Engineer: The target is a tetratricopeptide repeat protein from Prolixibacter, possibly a single domain of it.

Target sequence: MNEKLTKAKEAYERGELEEVFSILNNDEINELDSTVNMLLGMSYYKMQEWGKALNCFNAVVSVEPENKNAKGYIDMIQNILKFYHKDRYNP

Starting nanobody sequence: QVQLVESGGGLVQAGGSLRLSCAASGYTSGIIIIGWFRQAPGKEREGVAAMTPVDDATLYADSVKGRFTISRDKGKNTVYLQMDSLKPEDTATYYCAALVRDSSGETDDHWGQGTQVTVSS

Predicted structure:
Amino acid sequence: MNEKLTKAKEAYERGELEEVFSILNNDEINELDSTVNMLLGMSYYKMQEWGKALNCFNAVVSVEPENKNAKGYIDMIQNILKFYHKDRYNP
Amino acid sequence: QVQLVESGGGLVQAGGSLRLSCAASGYTSGIIIIGWFRQAPGKEREGVAAMTPVDDATLYADSVKGRFTISRDKGKNTVYLQMDSLKPEDTATYYCAALVRDSSGETDDHWGQGTQVTVSS
């Protein structure tokens, strides 16, 4: 787990988002793990996949209600959607 | 409190490039999103590209992905839009815009005056 998370984080920092998903999207990964969901959420955020990113960050907050990083991403996604005002997936 | 001034627009042939600049001044620490919208005559204004200063996340309209690049100069509060492989359909007035959070926590849109980009075939 820790070695896979380190490699996934390094891939994220290089912008290799497909590699992040390849590393984290397998049967050995606990999908409720907050570190995993943070990396997946940040990767979806870079891809402008706002709904998928929100799902990941909401999962982090459900386990870590005081996670400021996840809350910050949720707030930012909401601001992005408001700024373009044109969040076509949501009312 | 926030002023946005665009520059760099002009006339260019299809396939060419332009770089737009947006100089932000005033209460720039309150800017949470800054970017570019465009509006062609008779069309609705649309988002083009934006970025978040806090984490440098970027967002692009599908029609410009791979051709336009938003970036910034952190030291000068200037945001750039590099527009490559320009097409006639990119012809529009381009506006710099920012979402700004004030000291009370309220957010408001701020807009520049616009700069004309004309792409001839």

Analyst: The structures and binding effects discussed here are all computed, and none has been measured.

Engineer: The first trial is D109Q, numbering sequentially along the chain. This CDR3 aspartate only grazes the target's F83. How does the replacement fare?

Analyst: It is strongly favored by the calculation and becomes the parent. Q109 packs against F83 and hydrogen-bonds to its backbone, probably because glutamine reaches farther and can donate a hydrogen bond. The binder's L99 and T107 gain contacts with target K82, while its A57, L59 and Y60 lose those with target Y45, Y84 and Q48, respectively.

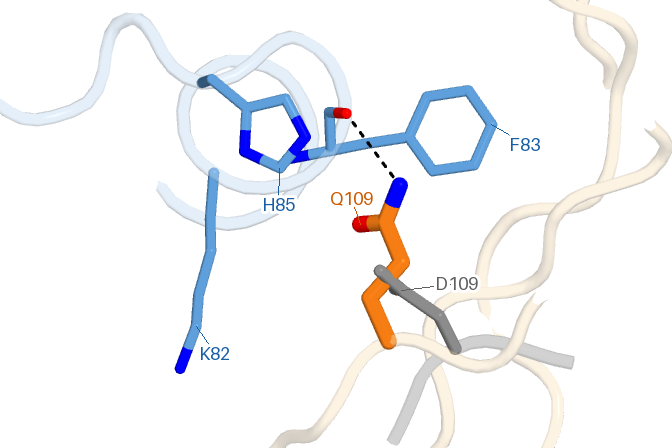
D109Q beside target K82, F83 and H85, with the old side chain gray, the new one orange and target residues blue. Dashes in these pictures mark polar contacts in a single prediction; a bond that most other predictions lack is treated as absent in the text.

Engineer: What about A57S in CDR2? In the parent, this alanine has no lasting contact with the target.

Analyst: It is predicted to be harmless but no help, so the parent stays. Serine makes no lasting contact either, and is presumably too short to reach a partner.

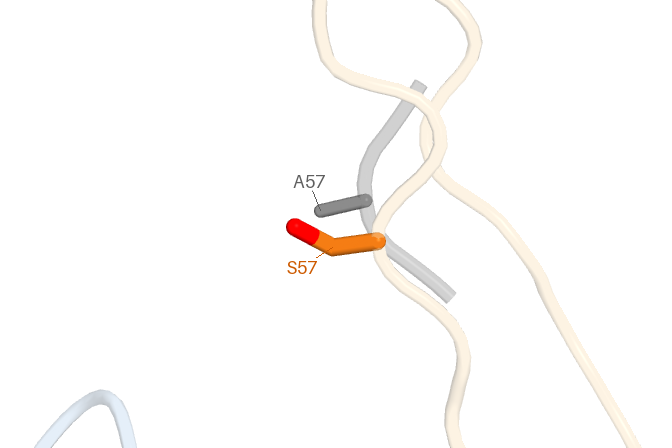
A57S, with no target residue close enough to be drawn.

Engineer: Next is G35R+A97I+R101K. G35 in CDR1 brushes target F83. In CDR3, A97 rests against that ring and R101 forms a salt bridge with target D75.

Analyst: This ranks far lower and is dropped. The variant has no reliable predicted binding pose. Enlarging two small residues beside F83 may crowd the ring, but no single replacement can be blamed.

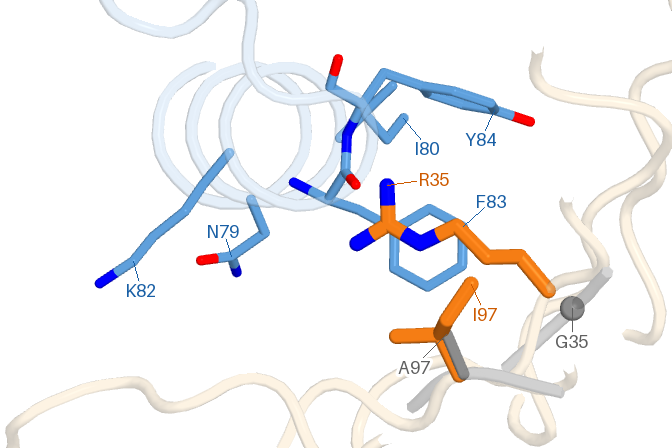
G35R and A97I laid onto the parent's pose, with target N79, I80, K82, F83 and Y84.

Engineer: And I33L+A97I+A98V? I33 in CDR1 lies against target N79, I80 and F83. A97 packs against F83, which its neighbor A98 only skims.

Analyst: The calculation strongly disfavors the set and cannot place it with confidence. All three replacements are hydrophobic, so I suspect their shape or bulk around F83, though their effects cannot be separated.

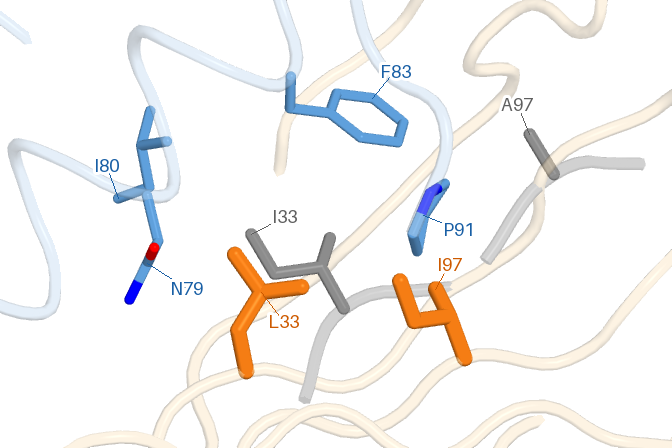
I33L and A97I with target N79, I80, F83 and P91.

Engineer: Then comes L59V+L99V+Q109N. L59 in CDR2 touches target Q48, W50 and I80, while L99 in CDR3 touches N79 and K82. Q109 has its packing and hydrogen bond with F83.

Analyst: The combination ranks far below the parent, with no dependable pose. Each side chain is shortened by a carbon, which could loosen several parts of the interface at once. Which change matters most is unclear.

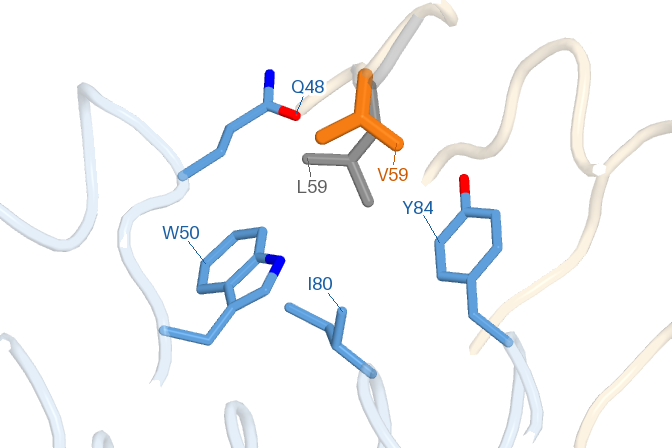
L59V laid onto the parent's pose, with target Q48, W50, I80 and Y84.

Engineer: What does L99H do alone, replacing the leucine that lies against target N79 and K82?

Analyst: It is predicted to be very harmful, and no convincing pose emerges. A rigid, polar ring may sit poorly against this stretch of target helix.

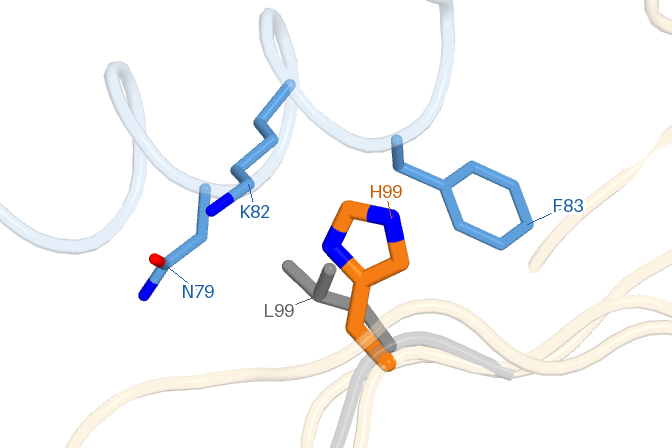
L99H laid onto the parent's pose, with target N79, K82 and F83.

Engineer: Now A50Y+A97V+T107Q. A50 in CDR2 and A97 both pack against target F83. T107 in CDR3 hydrogen-bonds to target K82, including through backbone.

Analyst: This is heavily disfavored by the calculation, and its placement is uncertain. Larger residues may take up room that F83 needs, or glutamine may disturb the bonding to K82. The trial cannot distinguish these explanations.

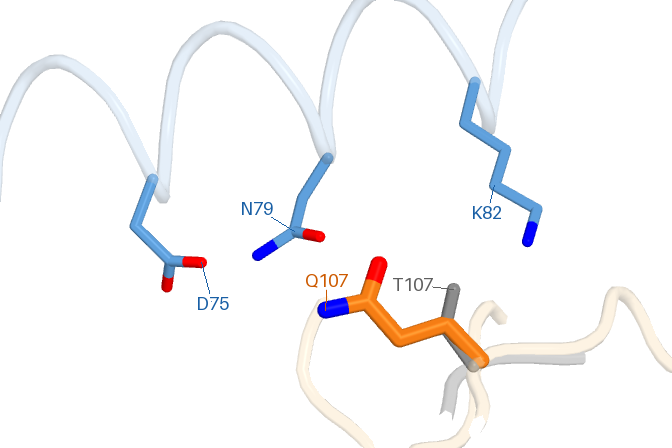
T107Q laid onto the parent's pose, with target D75, N79 and K82.

Engineer: How about A97Y by itself? The alanine's methyl group touches target F83.

Analyst: It ranks far lower, again without a trustworthy pose. Here one replacement is enough. Aromatic rings can pack well together, but only when there is space, and position 97 seems to offer little. That also fits the combinations containing isoleucine or valine there.

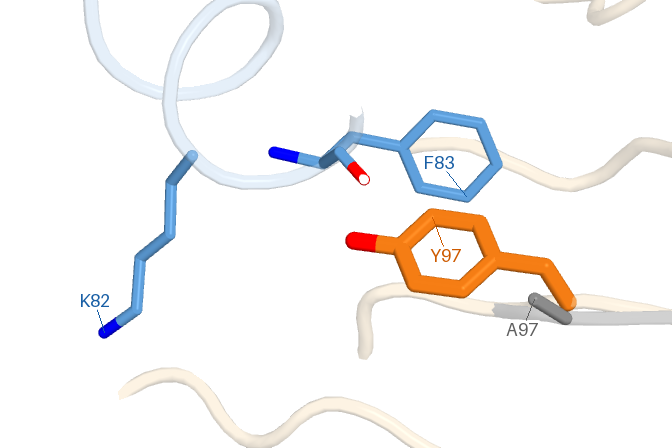
A97Y laid onto the parent's pose, with target K82 and F83.

Engineer: Next door is A98K, at an alanine that makes only glancing contact with target F83.

Analyst: The calculation strongly disfavors it and settles on no clear pose. So light a contact does not explain the result. A larger side chain might disturb the base of CDR3.

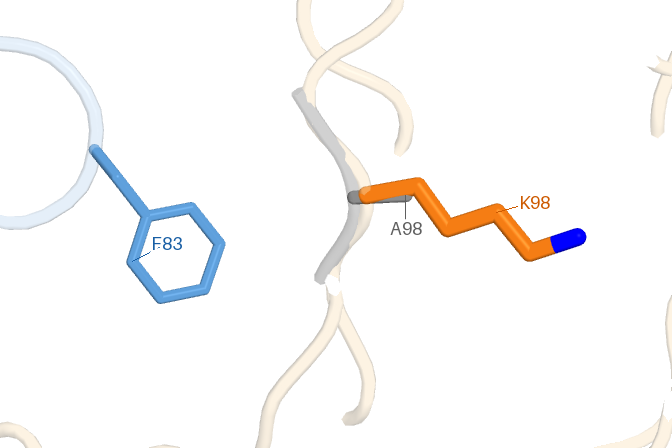
A98K laid onto the parent's pose, with target F83.

Engineer: Back at the leucine touching target N79 and K82, what happens with L99S?

Analyst: It ranks far lower, though it does keep a pose. Serine merely brushes F83, and the binder's T107 loses its backbone hydrogen bond with K82. Binder T52 and L59 pick up target I80 and Y84, respectively, which does not compensate. Lost packing could be responsible, or a hydroxyl poorly suited to this spot.

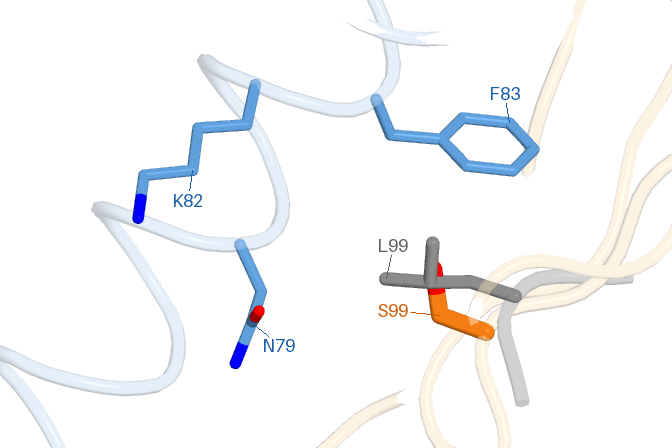
L99S with target N79, K82 and F83.

Engineer: And L99D, which puts a negative charge in place of that same packing against N79 and K82?

Analyst: It too is predicted to be very harmful. D99 packs against F83 and forms a salt bridge with target K86, and CDR2 gains contacts with target Y45 and I80. However, the binder's I33 loses N79, its F37 loses Y84, and its T107 loses the backbone bond with K82. Histidine, serine and aspartate together suggest that polar groups suit position 99 poorly, even with a salt bridge available.

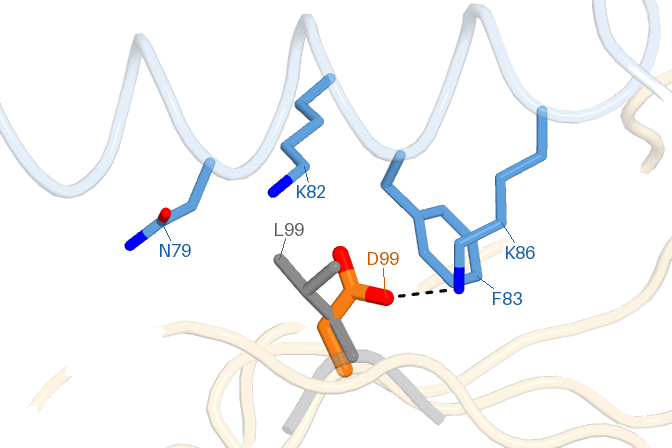
L99D with target N79, K82, F83 and K86.

Engineer: What about I33Y, at the CDR1 isoleucine that meets target N79, I80 and F83?

Analyst: The variant ranks far below the parent and cannot be positioned reliably. Isoleucine appears to fit closely among those helix residues, where a long, flat tyrosine probably cannot.

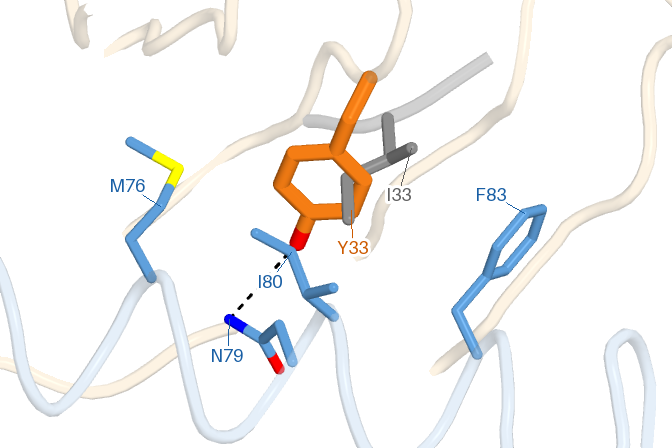
I33Y with target M76, N79, I80 and F83.

Engineer: Next is Q109L. The glutamine packs against target F83 and hydrogen-bonds to its backbone.

Analyst: It is disfavored by the calculation, so glutamine stays. Leucine keeps the packing, but its side chain cannot hydrogen-bond. With no other contacts changing, the comparison suggests that this bond is part of glutamine's value.

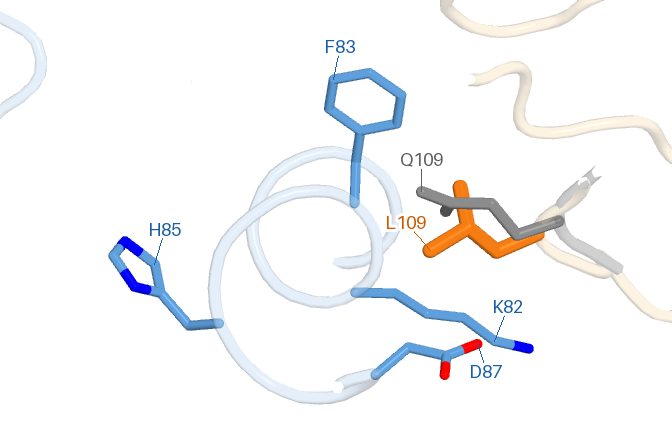
Q109L with target K82, F83, H85 and D87.

Engineer: How does R101H fare, given the arginine's salt bridge with target D75?

Analyst: It is predicted to be about neutral, and the parent is unchanged. Histidine holds no steady contact, while the binder's W111 gains packing against target D87. Either the salt bridge contributes little, as is common for solvent-exposed pairs, or the new contact offsets its loss.

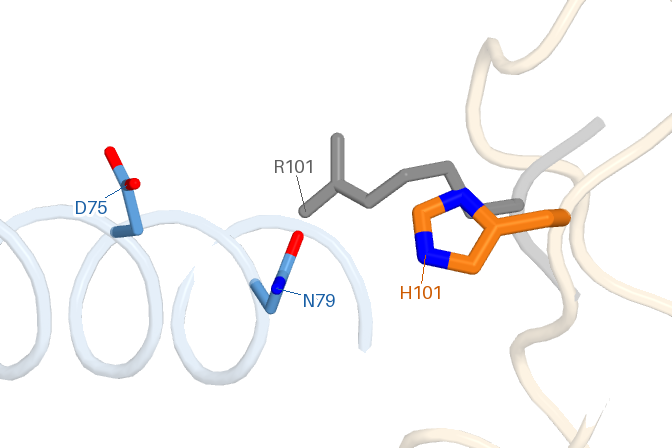
R101H with target D75 and N79.

Engineer: Now A57L, at the CDR2 alanine that has no regular target partner.

Analyst: This ranks higher and becomes the parent. Leucine packs against target Y45 and W50, apparently reaching an aromatic surface that alanine and serine miss. Its neighbors also engage: binder D55 hydrogen-bonds to Y45, and binder T58 makes a backbone hydrogen bond with target Q48.

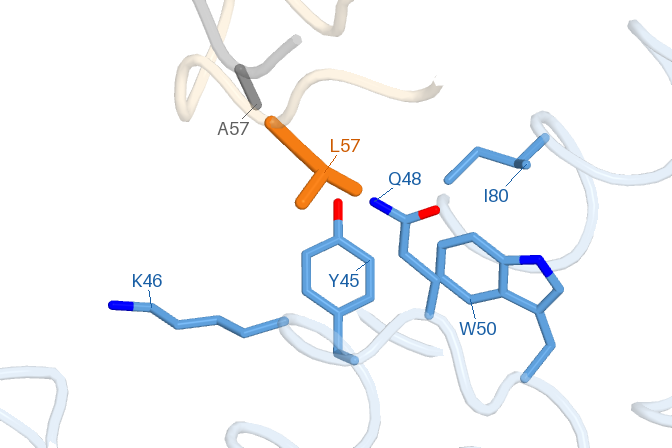
A57L with target Y45, K46, Q48, W50 and I80.

Engineer: Then T52V+P53V+L99A. In CDR2, T52 packs against target M76, and P53 has no persistent contact. L99 still lies against target N79 and K82.

Analyst: The set is predicted to be helpful, and all three replacements carry forward. V52 touches both M76 and I80, plausibly because swapping a hydroxyl for a methyl suits these hydrophobic residues. V53 has no steady contact, and A99 only grazes F83. Target M76 gains binder I33 and loses I32, binder D55 adds packing against Y45, and T107 hydrogen-bonds to N79.

No replacement can take the credit alone. Still, leucine is dispensable at 99 in this setting, so the earlier penalties there may reflect polarity more than size.

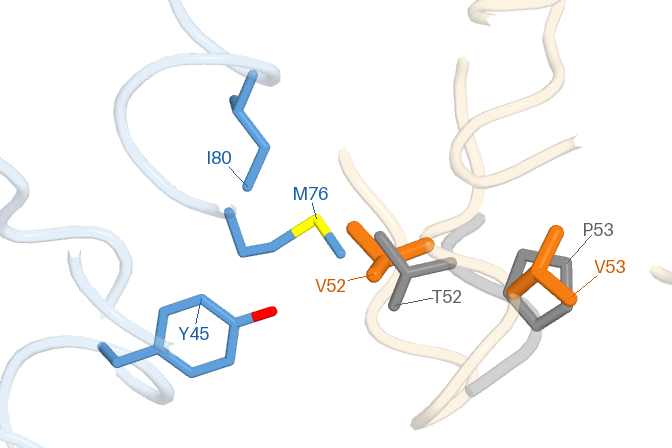
T52V and P53V with target Y45, M76 and I80.

Engineer: What about D55N? This CDR2 aspartate both packs against target Y45 and hydrogen-bonds to it.

Analyst: It ranks far lower and is not kept. Asparagine has no stable target contact, and the binder's L57 loses W50. The two side chains are nearly the same size, so the likely difference is that a charged carboxylate accepts the tyrosine's hydrogen bond better, helping to hold the loop in place.

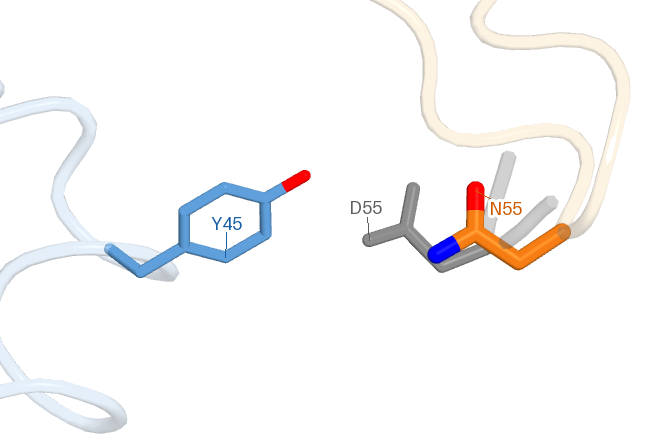
D55N with target Y45.

Engineer: And L57F, replacing the leucine that rests against target Y45 and W50?

Analyst: The calculation disfavors it. Phenylalanine keeps Y45 but trades W50 for K46. Binder D55 loses its hold on Y45, and T58 loses its backbone bond with Q48. The larger ring seems to displace the arrangement that leucine supports.

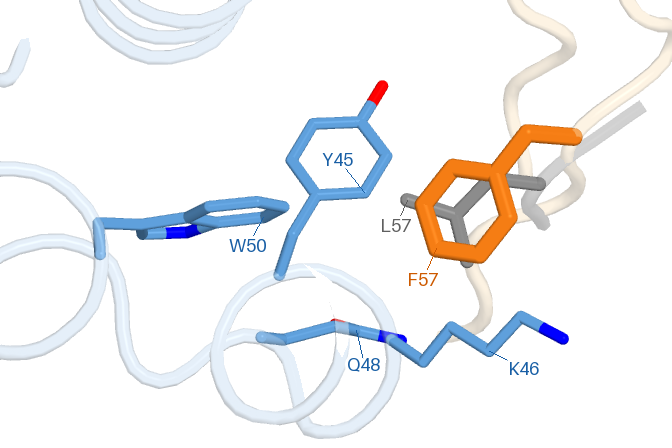
L57F with target Y45, K46, Q48 and W50.

Engineer: Which design comes out best overall?

Analyst: The one carrying T52V+P53V+A57L+L99A+D109Q. It ranks far higher than the start, and its interface is predicted with confidence.

Final sequence: QVQLVESGGGLVQAGGSLRLSCAASGYTSGIIIIGWFRQAPGKEREGVAAMVVVDDLTLYADSVKGRFTISRDKGKNTVYLQMDSLKPEDTATYYCAAAVRDSSGETDQHWGQGTQVTVSS

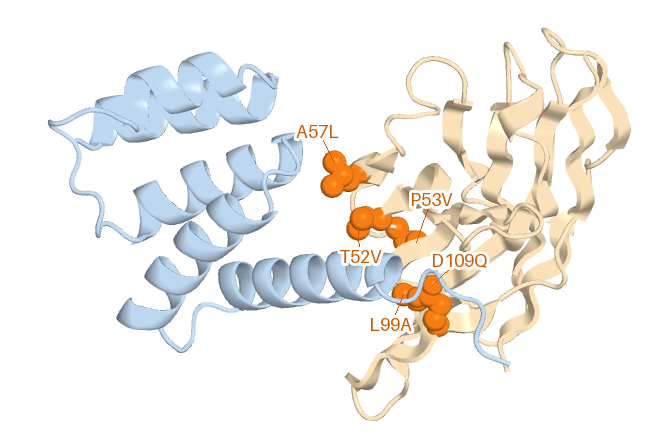
The whole final complex, with the target pale blue, the binder pale orange and side chains that differ from the start as orange spheres.

Engineer: So what does this target want from a binder?

Analyst: The predictions favor a close fit around target F83, supplied by binder I33, F37, A50, A97 and Q109. They favor isoleucine at 33 and alanine at 97 and 98, and every variant enlarging 35 or 50 also ranks lower, though only combinations test those two. At 109, the preferred side chain both packs against F83 and hydrogen-bonds to its backbone.

Along the same target helix, hydrophobic I33 and V52 cover M76 and I80, while T107 hydrogen-bonds to N79 and K82. Position 99 appears to suit a nonpolar residue, either leucine or, alongside V52 and V53, alanine. The salt bridge from R101 to target D75 looks optional.

At target Y45, Q48 and W50, the predictions favor a carboxylate at binder 55 and a medium-sized aliphatic side chain at 57, supported by the T58 backbone and L59 packing. They weigh against added bulk around F83, polar groups at 99, losing the hydrogen bond at 109, neutralizing 55 and placing phenylalanine at 57.